User: What surface does the binder cover on this target, a putative fructose-6-phosphate aldolase from Treponema?
Target sequence: MELMLDTANIDEITEGIGWLPVSGITTNPTILKRERPADFFAHLKKIKSVCKNICPLHVQVSSGRCDEMLDDAERIIRELGSDTFVKIPVTQDGLAAIKALSATGRHVTATAVYSTVQGALAMMSGANYIAVYYNRIMNIGSDPDRVIRELSGLTASSNGDCKILGASFKNTGQLVAAFVNGAESCTASCDILKSGANFGSVRDAVDAFNRDWKSMYGDKTIAKL
Starting nanobody: QVQLVESGGGLVQAGGSLRLSCAASGRTSSIKAMGWFRQAPGKEREIVGAINWKSGGTYYADSVRGRVTISRDYAQNTVYLQMNSLKPEDTAVYYCAALSRYGLLLVLKASGYDYWGQGTQVTVSS

Predicted complex (target, then binder):
């Protein structure tokens, strides 16, 4: 199982890599809008530096036409390095772009996947990740668990080259459901991940344990007894 | 379950170049990243650099940045360390290491690595 952070905020990334087993950073235009970077590439290079060039970035193209998607991809790779995953929305033009990028050995994340057939076509086109939009699928009245299960079943034909990436989560229950249904990877916002660790009942239990310990041994930790 | 064998060490003059190899065998499908470390006499083991196995992304320590390159041969399960413009301060035993855990920034710390080679000596003469 792989965990990625779905953010472009430098402070969130710096904090997240300190306490979570981070394997990548995913971005998109909506996430970048929260940061409003004056210099797009300078901001992404700073993220890459915080991640020591070892946790790959997933960077989304800015166009809907295949030729412009390919130009965006080349610029992204030139500025950020060949280890970067280019995110391509799965449309007709997107499938053409995924096929072209894969044929040249580029790393590709197919994104905006709502249906099994979208993901299957992206997989056949050579995408390395299929980003399934969990909560957005629910919002249109479809079954994201089924989409992930069906796509996970199809990954056997990829010889491990293609992974299902759960995305678009509103809560930790959806995140867990994506993994349980066969996503090998998930990306989530830092707020979603924190809510799983900072649950109030857990805090209350820990505070009670700490009071009981302090009543016996004061401020001495076990290591200082 | 992963065995690592370093090779390519030896004696080289200052300003020279050397290429180290590390061949991985066993359960190599579990490898997430490979690292190069070095240990000079009387010093702690320090990172030289690392490579993300899937993406090919590389990290280099500041002390060697611009003078070393890490690359991989996927088909042969081999990682390389090309060292250029060598200095006497580069004299050390060089170790290859493999990470099989999640959380790729573990590559920055020796404690993050699950498997280690036996090391190869590099000696840079003035």
């Amino acid at each position: 199982m792989e965990l990625m952070l779905d953010t472009a905020n430098i402070d969130e990334i710096t904090e997240g890599i300190g306490w979570l087993p981070v394997s990548g950073i995913t971005t998109n235009p909506t996430i970048l809008k929260r940061e409003r970077p004056a210099d797009f590439f300078a901001h992404l290079k700073k993220i890459k530096s915080v991640c020591k060039n070892i946790c790959p970035l997933h960077v989304q193209v800015s166009s809907g036409r295949c030729d412009e998607m390919l130009d965006d991809a080349e610029r992204i790779i030139r500025e950020l390095g060949s280890d970067t995953f280019v995110k391509i929305p799965v449309t007709q033009d997107g499938l053409a772009a995924i096929k072209a990028l894969s044929a040249t050995g580029r790393h590709v994340t197919a994104t905006a996947v709502y249906s099994t057939v979208q993901g299957a076509l992206a997989m056949m086109s050579g995408a390395n990740y299929i980003a399934v939009y969990y909560n957005r699928i629910m919002n249109i009245g479809s079954d994201p668990d089924r989409v992930i299960r069906e796509l996970s079943g199809l990954t056997a034909s990829s010889n491990g080259d293609c992974k299902i990436l759960g995305a678009s989560f509103k809560n930790t229950g959806q995140l867990v459901a994506a993994f349980v249904n066969g996503a090998e990877s998930c990306t989530a916002s830092c707020d979603i991940l924190k809510s799983g660790a900072n649950f109030g009942s857990v805090r209350d239990a820990v505070d009670a344990f700490n009071r009981d310990w302090k009543s016996m041994y004061g401020d001495k930790t076990i290591a200082k007894l | 379950q992963v065995q690592l064998v370093e090779s390519g060490g030896g004696l080289v003059q200052a300003g020279g170049s050397l290429r180290l190899s590390c061949a991985a065998s066993g359960r190599t499908s579990s490898i997430k990243a490979m690292g190069w470390f070095r240990q000079a006499p009387g010093k702690e083991r320090e990172i030289v650099g690392a490579i993300n196995w899937k993406s090919g992304g590389t990290y280099y320590a500041d002390s060697v940045r611009g003078r070393v390159t890490i690359s991989r041969d996927y088909a042969q399960n081999t990682v390389y360390l090309q060292m250029n413009s060598l200095k006497p301060e580069d004299t050390a035993v060089y170790y290859c290491a493999a990470l099989s855990r999640y959380g790729l920034l573990l590559v920055l710390k020796a404690s993050g690595y699950d498997y280690w080679g036996q090391g190869t000596q590099v000696t840079v003469s003035s």

Advisor: It covers a patch made mostly of loops, bordered by helix and strand residues, using CDR2 and CDR3. All structures and binding effects here are computed, not measured. Numbering runs sequentially along each chain, with no antibody scheme, and swaps always refer to the binder.

User: What does G103L do in CDR3?

Advisor: It is computed to be unfavorable. Glycine grazes target P21, V22 and S23, and leucine makes similarly light contact with target V22, S23 and I54. Binder L104 gains packing, but binder Y102 loses its hydrogen bond to target M1. The added bulk may rearrange the loop while gripping little itself. The start remains the working design.

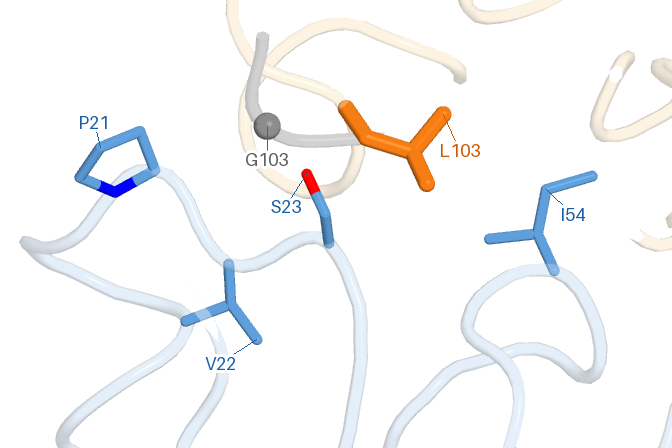
G103L near target P21, V22, S23 and I54, with the old side chain gray, the new one orange and target residues blue. The close-ups each come from a single predicted structure, whose polar contacts are dashed; some don't hold up in repeat predictions, and the text doesn't count them.

User: And K54R, in CDR2?

Advisor: The predicted effect is positive. Lysine merely sits near target K163, a like charge. Arginine does too, but it also lies against target Y129 and K163 and hydrogen-bonds to the backbone of target N128, G160 and D161. Its broad guanidinium group suits backbone carbonyls, which probably outweighs the repulsion. K54R enters the working design.

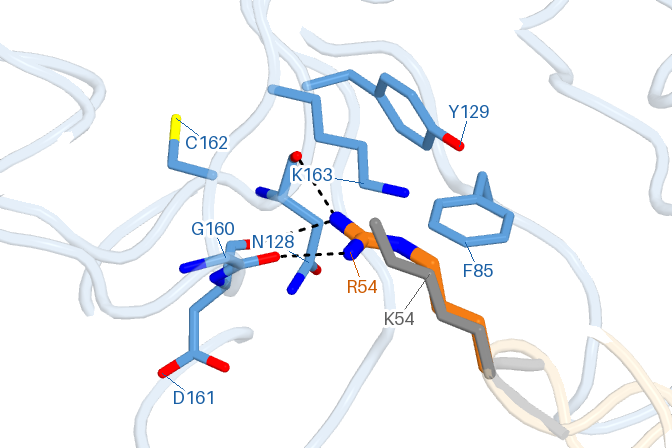
K54R among target N128, Y129, G160, D161 and K163.

User: How does I51M fare?

Advisor: The calculation strongly disfavors it. This CDR2 isoleucine only brushes target I54, and the methionine design has no reliable placement. So light a contact doesn't explain the loss, though the branched side chain may support the loop from within.

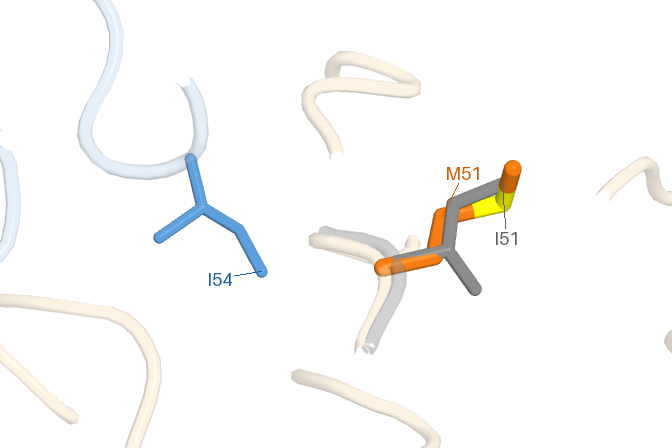
I51M, overlaid on the earlier pose, near target I54.

User: What about N52L next door?

Advisor: That is computed to be very unfavorable. Binder N52 rests against target I54 and hydrogen-bonds to its backbone. Leucine is similar in size but has no side-chain group for that bond, which may be why the complex becomes uncertain.

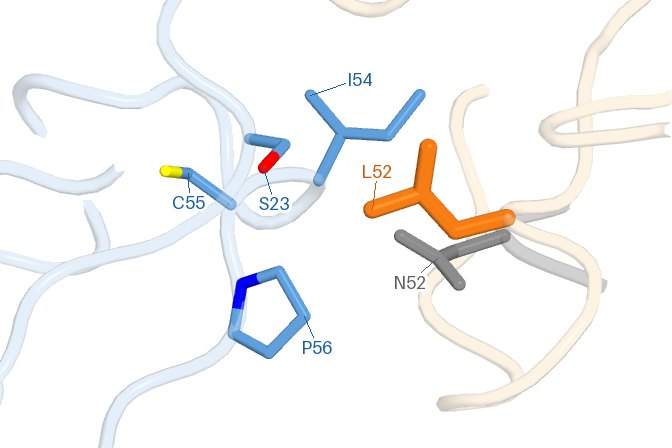
N52L beside target S23, I54, C55 and P56.

User: Suppose K32Y, R54S and V107L are made together?

Advisor: The predicted effect is strongly negative. In CDR1, tyrosine removes a charge near target K163 and meets target S23. In CDR3, leucine touches target I54 as valine does. Serine at binder 54 loses the arginine's hydrogen bonds and only skims target H107. That loss is a plausible cause, but this design cannot separate the swaps.

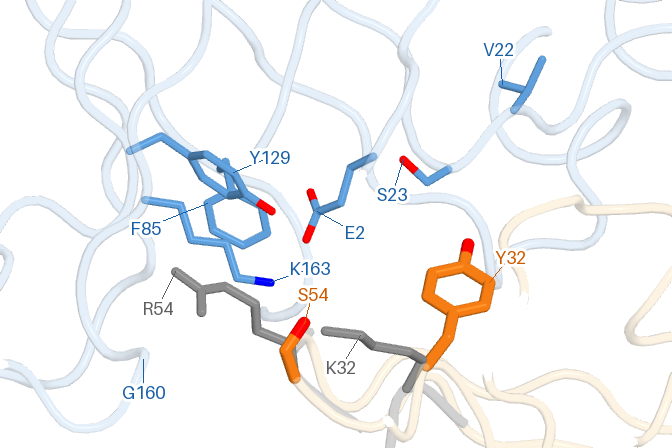
R54S and K32Y with target S23, F85, Y129 and K163.

User: What happens with Y102L in CDR3?

Advisor: It is heavily disfavored by the calculation. The tyrosine lies against target E2 and S23, whereas the leucine design finds no dependable pose. A flat ring may cover this surface better than a shorter, branched chain.

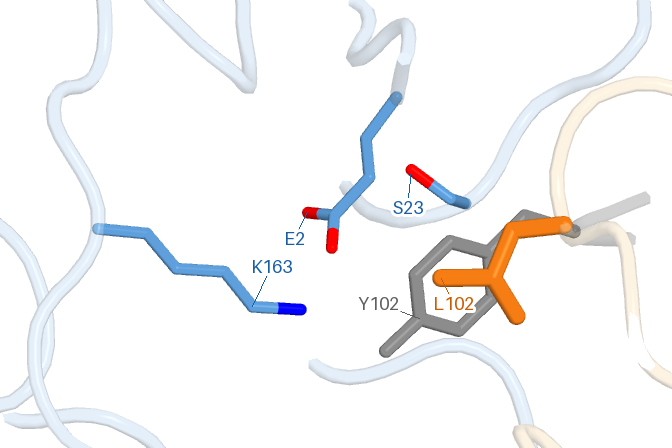
Y102L, overlaid on the earlier pose, near target E2, S23 and K163.

User: How about A33F, R54N and G57S?

Advisor: The combination is computed to be unfavorable. Phenylalanine in CDR1 reaches target I54, where alanine has no lasting contact. Serine in CDR2 turns glycine's light touch into packing against target I54 and D83, with a hydrogen bond to the latter. Asparagine, however, gives up the arginine's bonds and only grazes target F85, Y129 and K163. The new contacts apparently fail to make up for the losses.

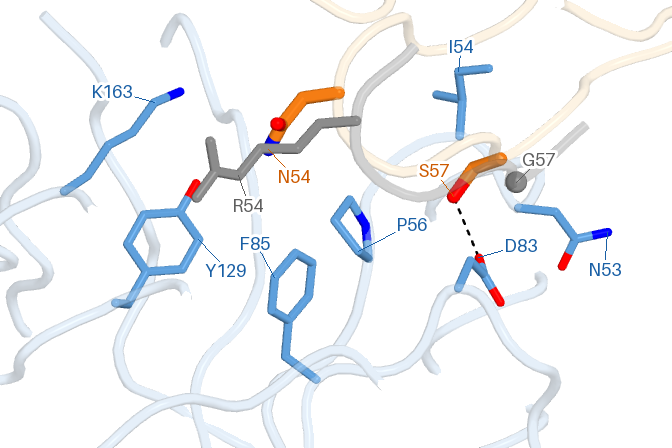
R54N and G57S with target I54, D83, F85, Y129 and K163.

User: What does A50S do?

Advisor: Its predicted effect is sharply negative. This CDR2 alanine just reaches target I54, and with serine the binder cannot be placed with confidence. A hydroxyl may be unwelcome beside that nonpolar side chain, but the contacts leave the size of the effect unexplained.

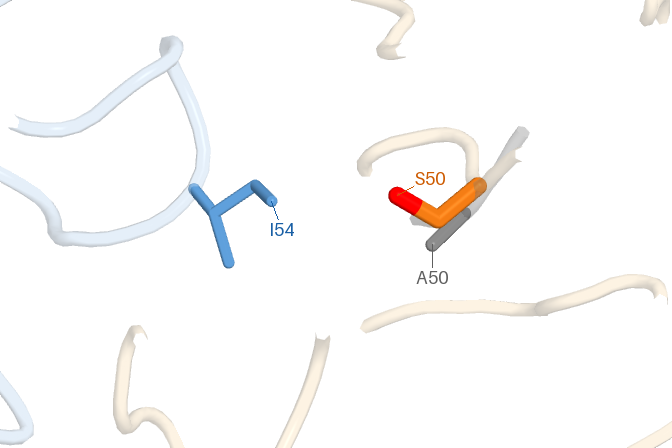
A50S next to target I54.

User: And R54N by itself?

Advisor: The calculation strongly disfavors it, and no clear pose emerges. Asparagine can form hydrogen bonds, but is probably too short to reach the target backbone around N128 and D161 as arginine does.

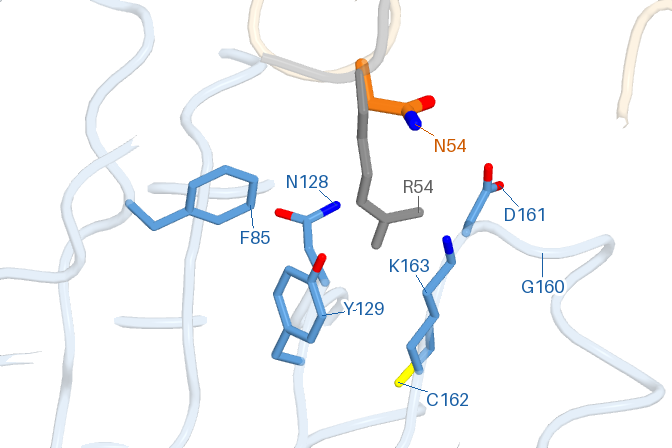
R54N, overlaid on the earlier pose, near target N128, Y129, D161 and K163.

User: What about S55A in CDR2?

Advisor: This swap is favored by the calculation. Alanine keeps serine's packing against target P56 and its backbone hydrogen bond to target H107, while dropping the contact with target D83. The hydroxyl thus seems dispensable, and a methyl group suits the nonpolar proline ring. Binder T58 gains a backbone hydrogen bond to target N53, and binder R54 now bonds to target Y129 in place of G160. The working design carries K54R and S55A.

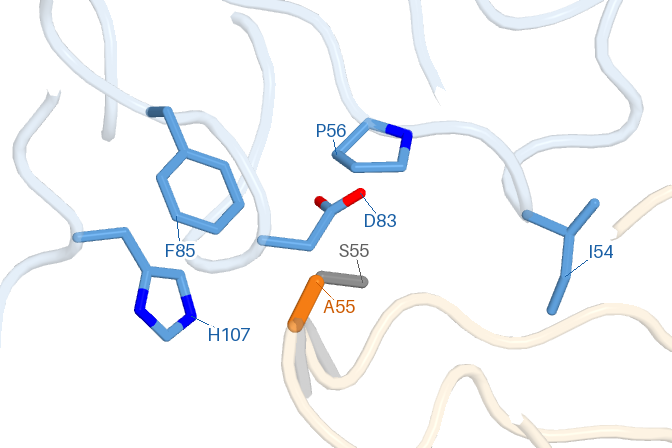
S55A with target P56, D83, F85 and H107.

User: What if R54K and A55S are combined with Y102F?

Advisor: That design is computed to be very unfavorable, and the binder shifts position. Lysine keeps the bond to target D161 but loses those to target N128 and Y129. Serine adds contact with target D83 and F85, while the ring at binder 102 moves from target M1 to S23 and I54. Undoing both earlier gains probably contributes, so phenylalanine cannot be judged here.

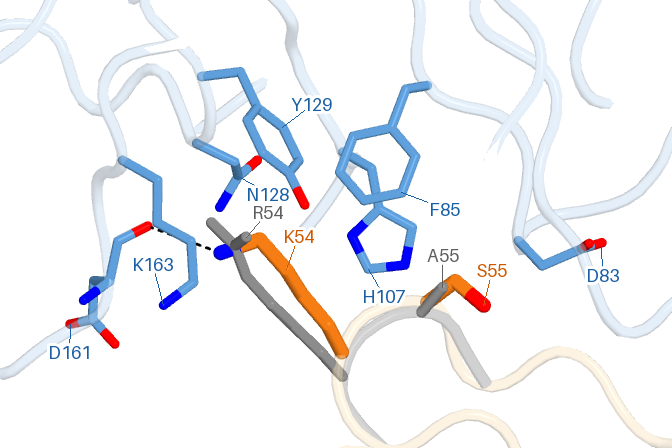
R54K and A55S with target D83, F85, H107, Y129 and D161.

User: How does R101Q do in CDR3?

Advisor: The predicted effect is strongly negative. Neither residue holds a lasting contact with the target, yet the binder moves. Backbone hydrogen bonds from binder T58 to target N53 and from binder L104 to target V22 disappear. The effect seems indirect, perhaps through loop shape.

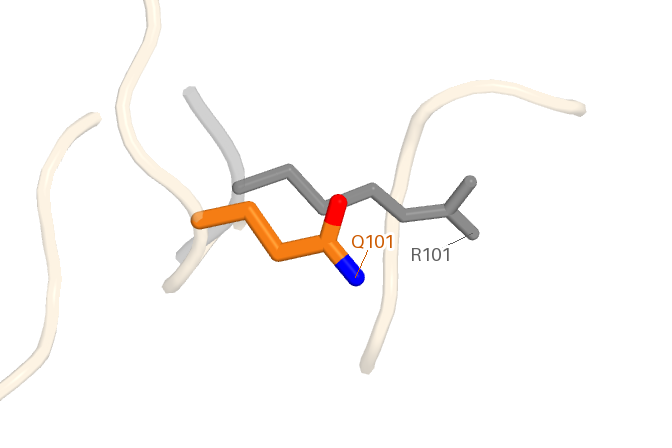
R101Q, with the old binder overlaid on the new pose and no target residue close enough to draw.

User: And T58G, in CDR2?

Advisor: It is computed to be highly unfavorable, leaving the pose unresolved. Binder T58 bonds to target N53 through its backbone. Glycine could do likewise in principle, so the cost may come from extra flexibility.

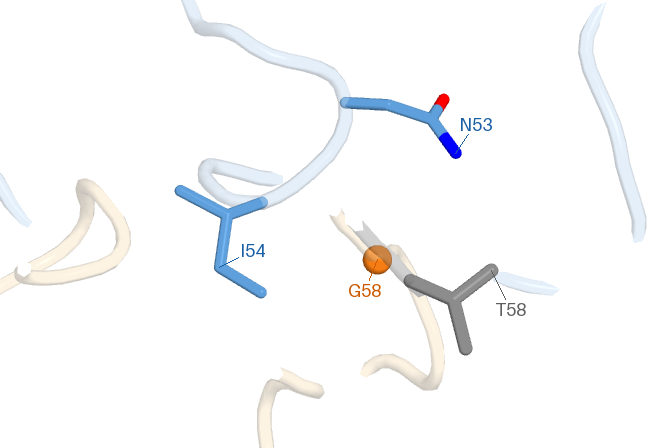
T58G, overlaid on the earlier pose, near target N53 and I54.

User: What does R54Y give?

Advisor: A large negative effect is predicted. Tyrosine lies against target F85 and H107 and hydrogen-bonds to target N128, but loses arginine's contacts with target Y129 and D161. Size alone seems insufficient, as a rigid ring cannot reproduce arginine's spread of hydrogen-bond donors.

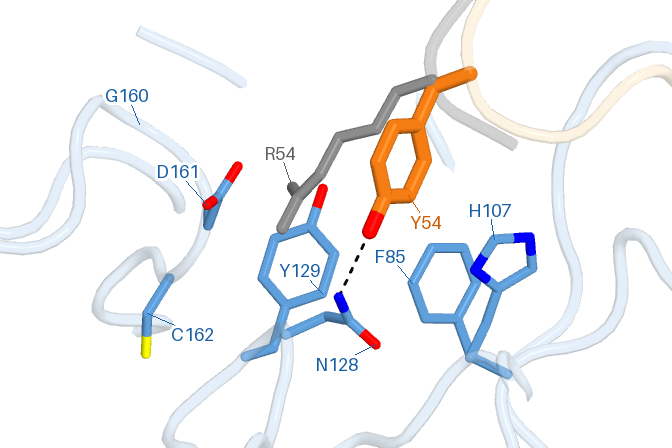
R54Y among target F85, H107, N128, Y129 and D161.

User: How about L105I in CDR3?

Advisor: The calculation disfavors it by a wide margin. The leucine nestles among target I17, K52, I54 and C55, while the isoleucine design has no trustworthy pose. Both are hydrophobic and equal in size, so branching nearer the backbone probably spoils the fit or the loop's shape.

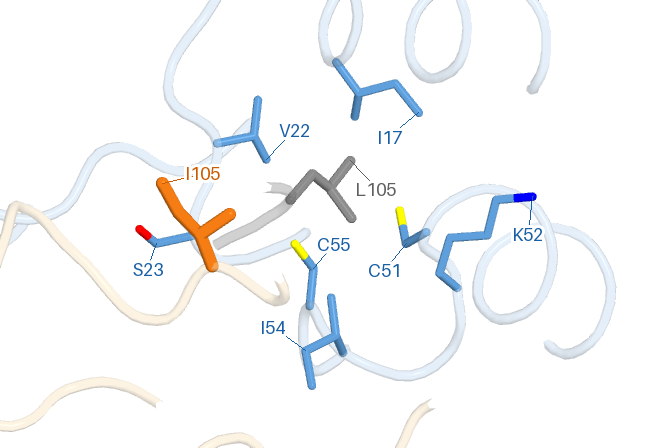
L105I, overlaid on the earlier pose, near target I17, K52, I54 and C55.

User: What about R101Q, Y102F and G103N together?

Advisor: This design is computed to be favorable. Glutamine lightly meets target M1, where arginine holds no contact. The ring at binder 102 leaves target M1 to lie against target S23, I54 and C55, and its backbone bonds to target S23. Asparagine presses against target P21 and V22, which glycine only grazes. Binder L104 gains target I17 and C51, as binder L105 lets go of I17.

R101Q alone is disfavored, so the swaps seem to cooperate in reseating CDR3, and none can take sole credit. All three join the working design.

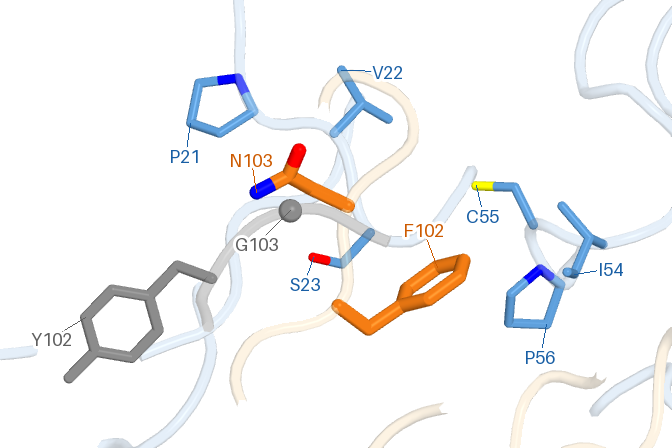
Y102F and G103N near target P21, V22, S23, I54 and C55, with the old binder overlaid on the new pose.

User: Which design comes out best overall?

Advisor: The one carrying K54R, S55A, R101Q, Y102F and G103N. It is predicted to be far better than the start, with a confidently modelled interface.
Final nanobody: QVQLVESGGGLVQAGGSLRLSCAASGRTSSIKAMGWFRQAPGKEREIVGAINWRAGGTYYADSVRGRVTISRDYAQNTVYLQMNSLKPEDTAVYYCAALSQFNLLLVLKASGYDYWGQGTQVTVSS

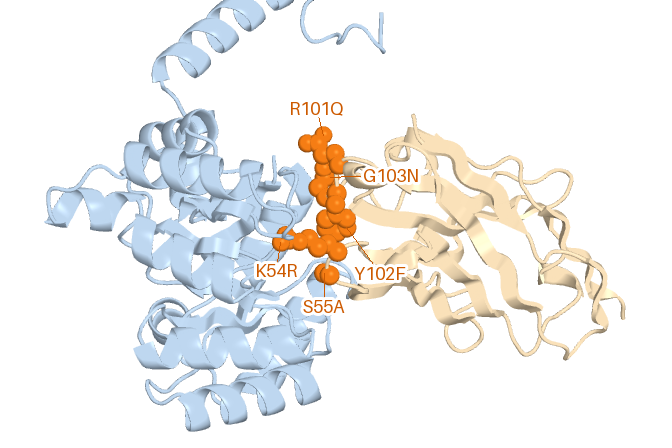
The final complex, with the target pale blue, the binder pale orange and side chains that differ from the start as orange spheres.

User: So what does this target want from a binder?

Advisor: In CDR2, the predictions favor arginine at binder 54, reaching target N128, Y129 and D161, over lysine, asparagine or tyrosine. They favor alanine at binder 55 against target P56, asparagine at binder 52 bonding to the backbone of target I54, and threonine at binder 58 beside target N53.

In CDR3, they favor an aromatic ring at binder 102, with Q101, F102 and N103 adopted as a set. Binder L104 supplies nonpolar packing against target I17, C51 and C55 and a backbone bond to target V22, while binder L105 ends up against target L20 and P21.

The predictions argue against leucine at binder 52, 102 or 103, glycine at binder 58, and R101Q on its own. Even mild-looking swaps such as A50S, I51M and L105I carry large computed penalties, so chemical similarity is a poor guide on this surface.